Q: The target is an anti-sigma factor antagonist from Micrococcales, and the binder is an antibody Fv.

Target: MDTPLATLRPTPSAEVHTSPSHTILTLRGEIDAASAPDFAAAVTAAEQAARPTTVHAGAVTFMDSSGIALLARLATRTPGRLRLVDPPEVVQFLLSVTRIGDMVEIVAGGDSAT

Starting design: VH: QVQLVQSGAEVKKPGSSVKVSCKASGGIFSNYAISWVRQAPGQGLEWMGWILPFNGKTNYAQKFQGRVIITADESSNTAYMELNSLKSEDTAVYYCAKGLDSEDGLIALDLFNGLDIWGQGTMVTVSS VL: DIVLTQTPLSLPVSLGDQASISCRSSQSLPSRSAYNYRHWYLQKPGQSPKLLIYKASNRASGVPDRFSGSGSGTDFTLKISRVEAEDLGVYFCSQVDFYGIRTFGAGTKLELK

Where is the site?

A: It spans helices bearing Ser65, Phe93 and Val97 and loops bearing Glu30, Asp32, Phe62 and Arg99. All structures and outcomes here are computed, not measured. Numbering is sequential along each chain; binder residues are marked VH or VL, and the others are the target's.

Q: What does VH N31S+F112T do? VH Asn31 hydrogen-bonds to Arg99, and VH Phe112 rests against Phe93 and Leu94.

A: It ranks about level with the start, which remains the running best. Both positions lose their contacts, but VL Phe98 reaches Phe93 and Leu94, perhaps compensating.

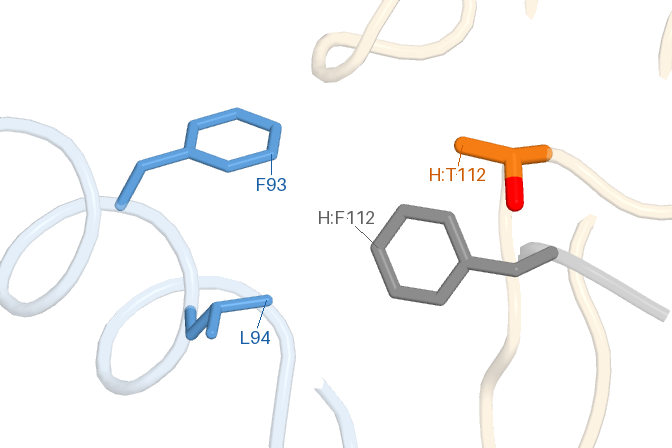
VH F112T near Phe93 and Leu94, with the old side chain gray, the new orange and target residues blue. Throughout, dashed lines are the polar contacts of just the one model drawn; a bond that most other predictions lack is treated as absent in the text.

Q: And VH K57R+L111A? Both original residues touch Val97, and VH Lys57 also meets Phe93 and Ser96.

A: It ranks far worse. No reliable pose emerges, so contacts cannot explain why.

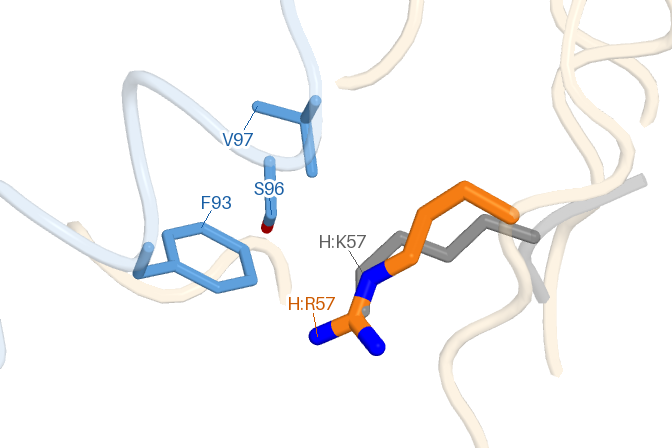
VH K57R near Phe93, Ser96 and Val97.

Q: What about VH L52F with VL S33I+Y37P? VH Leu52 contacts Val97, while VL Ser33 grazes Asp32 and VL Tyr37 grazes Phe62.

A: This is predicted to impair binding greatly. The binder's placement is too uncertain to suggest a cause.

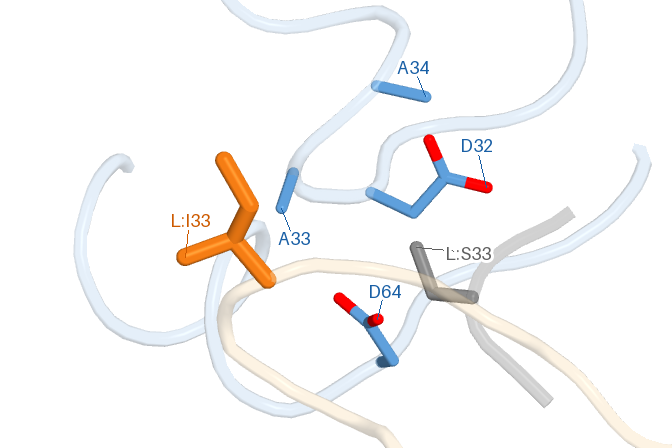
VL S33I, overlaid on the earlier pose, near Asp32, Ala33, Ala34 and Asp64.

Q: How does VH L52I+E103D+D104N fare? Only VH Leu52 has a steady contact, with Val97.

A: It ranks better and becomes the running best. VH Ile52 keeps that contact, VH Asp103 makes none, and VH Asn104 brushes Ala69. Altered packing or one less negative charge may help, but the contacts reveal little.

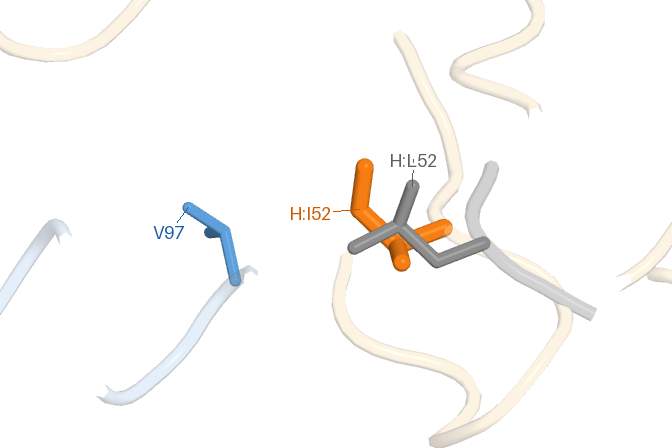
VH L52I beside Val97.

Q: What if VH L106V and VL S33Y are added? VH Leu106 lacks a steady partner; VL Ser33 now hydrogen-bonds to Asp32 and touches Phe62.

A: The design ranks worse. VH Val106 reaches Ile100, and VL Tyr33 bonds to Glu30 instead of Asp32. The bulky ring may crowd its loop, since VL Ser31 loses Phe62.

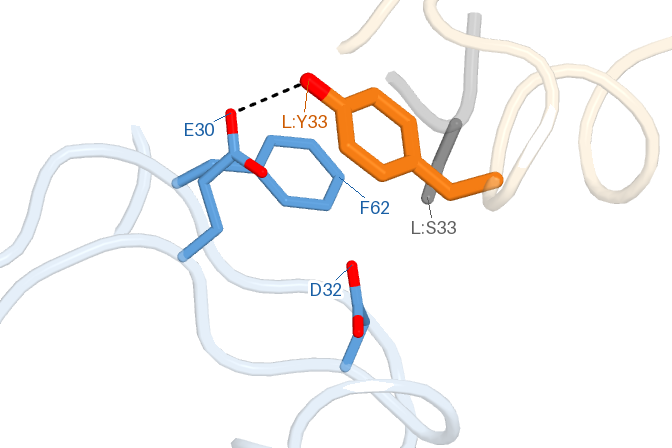
VL S33Y near Glu30, Asp32 and Phe62.

Q: And VH N31D+S102D? VH Asn31 hydrogen-bonds to Arg99, while VH Ser102 has no lasting contact.

A: The pair is predicted to improve binding and is carried forward. VH Asp31 forms a salt bridge with Arg99, VH Asp102 hydrogen-bonds to Ser65, and VH Asn104 gains a bond to Ser66. Carboxylates suit both a positive arginine and a serine hydroxyl, so either mutation could contribute.

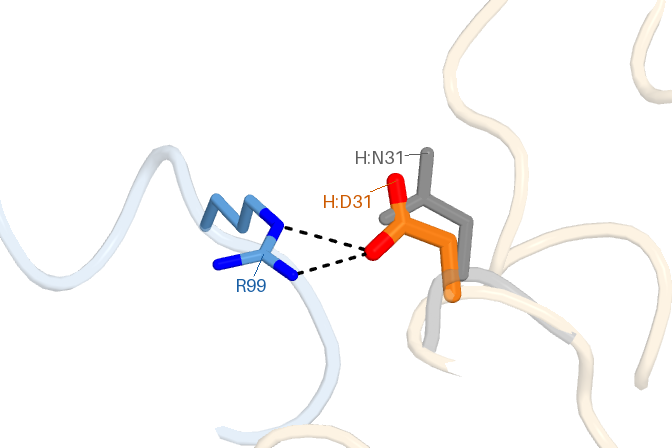
VH N31D beside Arg99.

Q: What of VL S31N+Y99K+G100L? VL Ser31 engages Glu30 and Phe62, VL Tyr99 lies against Glu89, Val90 and Phe93, and VL Gly100 skims Phe93.

A: It is predicted to destabilize the complex greatly. VL Lys99 forms a salt bridge with Glu89 and VL Leu100 meets Phe93, but VL Asn31 disengages and VH Trp50 loses Phe93 and Val97. The charge pair apparently cannot offset the lost contacts.

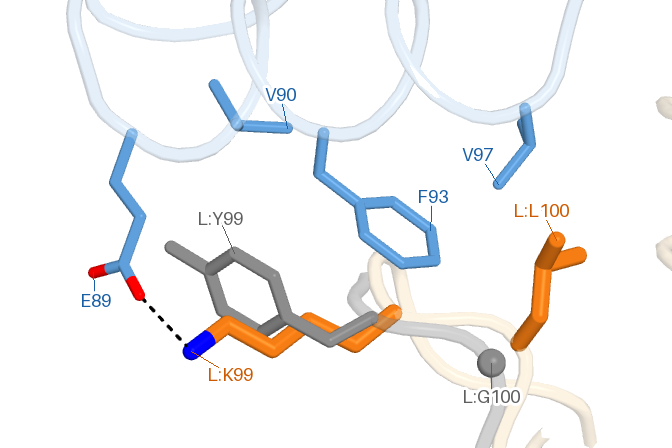
VL Y99K+G100L near Glu89, Val90, Phe93 and Val97.

Q: How about VL Y37L+Y99L, replacing that same tyrosine and VL Tyr37, which leans on Phe62?

A: It ranks worse than the running best. VL Leu37 loses Phe62 and VL Leu99 loses Val90, suggesting that leucine lacks the rings' reach.

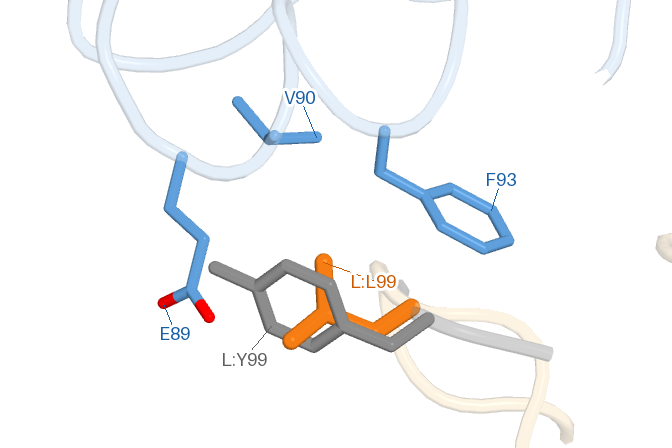
VL Y99L near Glu89, Val90 and Phe93.

Q: And VH D31P+L109G? VH Asp31 pairs with Arg99; VH Leu109 contacts Ser65, Leu94 and Thr98.

A: This is predicted to impair binding. Neither replacement holds a contact, plausibly because proline has no charge and glycine no side chain.

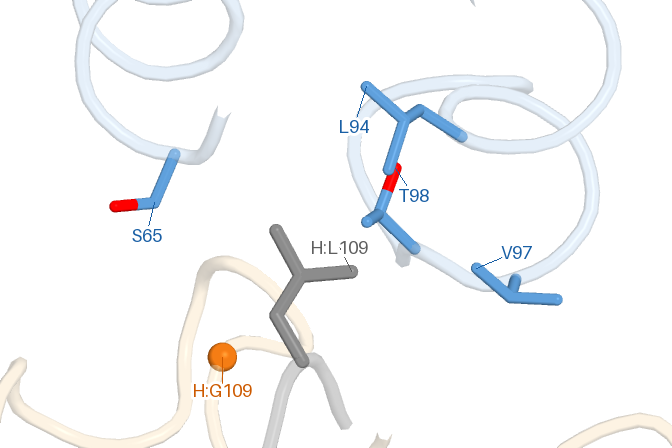
VH L109G near Ser65, Leu94, Val97 and Thr98.

Q: What does VH N104S+F112L with VL S33G do? VH Asn104 bonds to Ser65 and Ser66, VH Phe112 touches Phe93 and Leu94, and VL Ser33 engages Asp32 and Phe62.

A: It ranks far worse. VH Ser104 only grazes Ser65, the other two disengage, and VL Ser31 and VL Arg32 lose hydrogen bonds to Glu30. Replacing VH Phe112 is tolerated in the first design, so the polar losses may matter more.

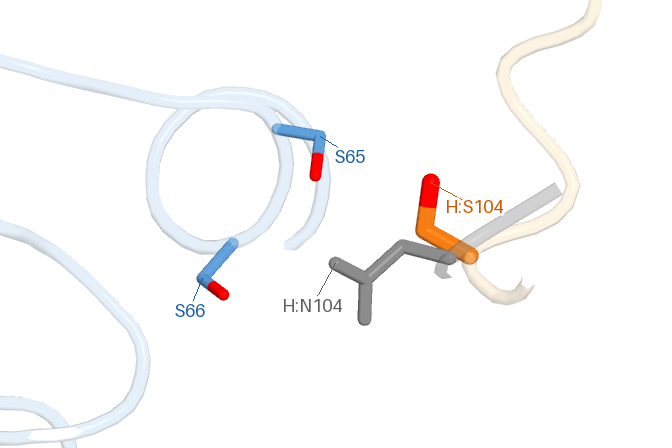
VH N104S near Ser65 and Ser66.

Q: What about VH D102S+N104D with VL F98Y? Both VH residues bond to Ser65, and VL Phe98 sits against Phe62 and Val90.

A: These are predicted to destabilize the complex. VH Ser102 loses its bond, VH Asp104 bonds to Ser65 but not Ser66, and VL Tyr98 loses Val90. Any of these losses could be responsible.

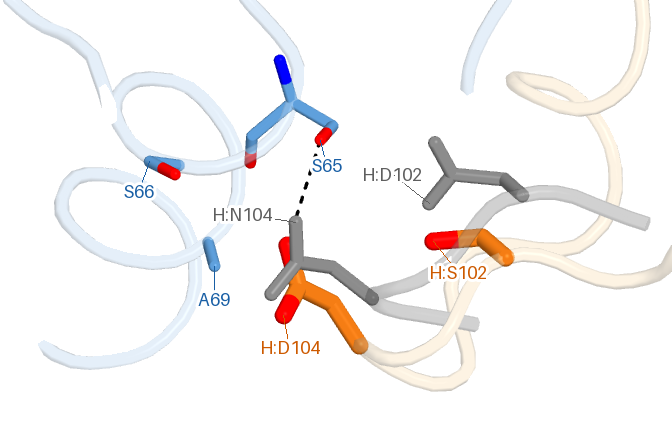
VH D102S+N104D near Ser65, Ser66 and Ala69.

Q: And VH L106I+I107P+A108G? VH Leu106 contacts Ser65, Ile68 and Ile100, VH Ile107 has no steady partner, and VH Ala108 brushes Val97.

A: It ranks better and becomes the running best. VH Ile106 settles against Ile68, Ala69 and Thr98, while the other two touch only lightly. Rigid proline beside flexible glycine may reshape the loop favorably.

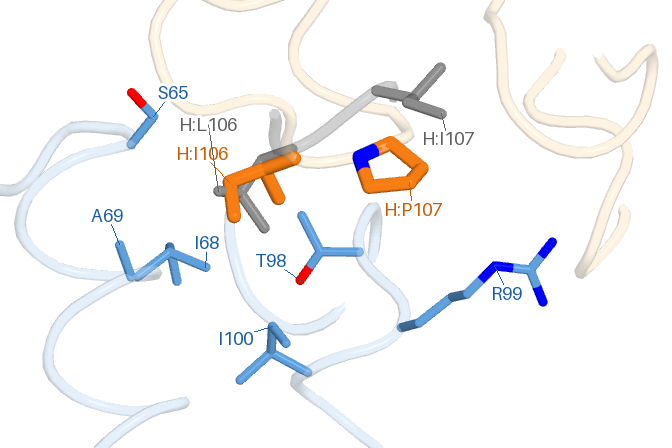
VH L106I+I107P near Ser65, Ile68, Ala69, Thr98 and Ile100.

Q: How does VH P107G with VL F98N fare? The proline skims Val97 through Arg99, and the phenylalanine spans Phe62 and Val90.

A: It ranks far worse. VL Asn98 loses Val90, and although VH Gly107 keeps its light contacts, VH Asp102 and VH Asn104 stop bonding to Ser65. A looser loop and less hydrophobic packing are both plausible causes.

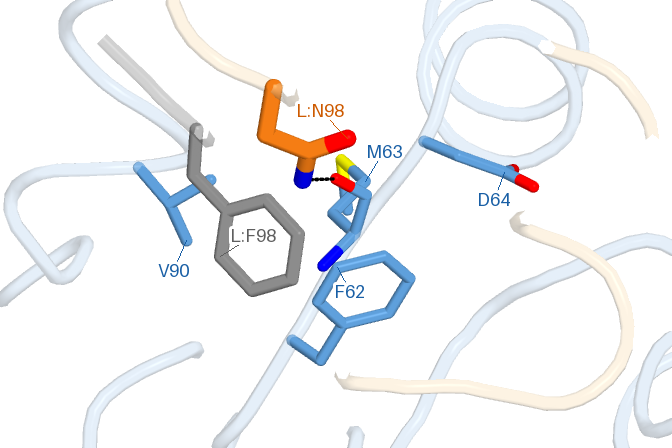
VL F98N near Phe62, Met63, Asp64 and Val90.

Q: What of VH F54V+L109K with VL F98L? VH Phe54 covers Val97 through Arg99, VH Leu109 meets Ser65, Ile68 and Thr98, and VL Phe98 touches Phe62 and Val90.

A: This is predicted to impair binding severely. VL Leu98 keeps both partners, but VH Val54 retains only Arg99, VH Lys109 merely grazes Ser65, and the VH Asp31 salt bridge disappears. That suggests the damage lies mainly in VH.

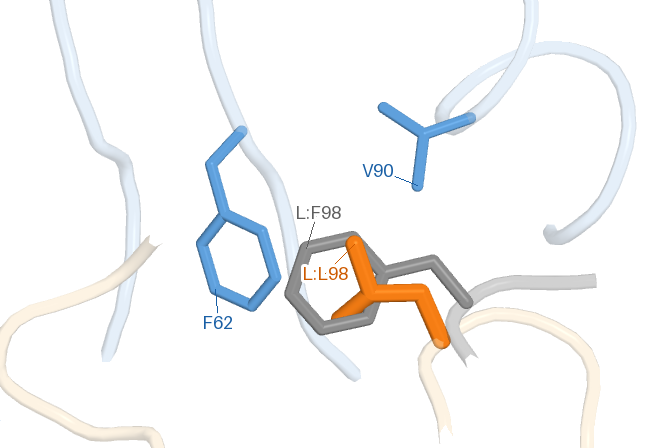
VL F98L near Phe62 and Val90.

Q: And VH I52V+L109D with VL R32Y? Besides that same leucine, this replaces VH Ile52, against Val97, and VL Arg32, salt-bridged to Glu30 and Asp32.

A: It ranks far worse, and the pose shifts. VH Val52 keeps Val97, VH Asp109 trades packing for a bond to Ser65, and VL Tyr32 loses the salt bridges. Lost charge pairing and hydrophobic contact probably both count.

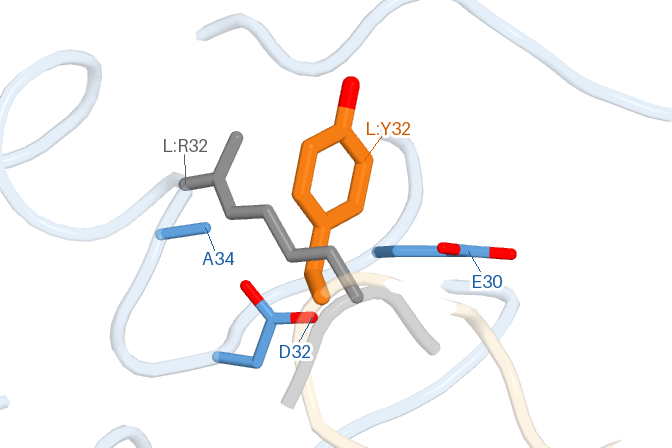
VL R32Y near Glu30, Asp32 and Ala34, with the old binder overlaid on the new pose.

Q: Which design ranks best overall?

A: The one carrying VH N31D+L52I+S102D+E103D+D104N+L106I+I107P+A108G, with VL unchanged. It ranks far better than the start, and its interface is confidently predicted.

Final design: VH: QVQLVQSGAEVKKPGSSVKVSCKASGGIFSDYAISWVRQAPGQGLEWMGWIIPFNGKTNYAQKFQGRVIITADESSNTAYMELNSLKSEDTAVYYCAKGLDDDNGIPGLDLFNGLDIWGQGTMVTVSS VL: DIVLTQTPLSLPVSLGDQASISCRSSQSLPSRSAYNYRHWYLQKPGQSPKLLIYKASNRASGVPDRFSGSGSGTDFTLKISRVEAEDLGVYFCSQVDFYGIRTFGAGTKLELK

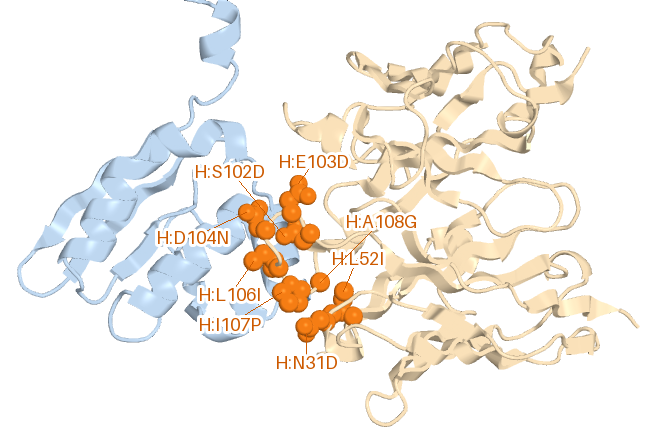
The final complex, with the target pale blue, the binder pale orange and mutated side chains as orange spheres.

Q: What does this target want from a binder?

A: The predictions favor hydrophobic cover: VH Trp50, Ile52 and Phe54 around the target's Val97, VH Ile106 and Leu109 against its Ile68, and aromatic VL Tyr37, Phe98 and Tyr99 across its Phe62, Val90 and Phe93. They also favor matched polar partners: acidic VH Asp31 for Arg99, basic VL Arg32 flanked by small serines for Glu30 and Asp32, and hydrogen-bonding VH Asp102 and VH Asn104 for Ser65.

They disfavor shrinking those VL rings or VH Phe54, putting glycine or a charge at VH 109, and replacing VL residues 31 to 33. Because the mutations come in groups, each single-position preference remains an inference.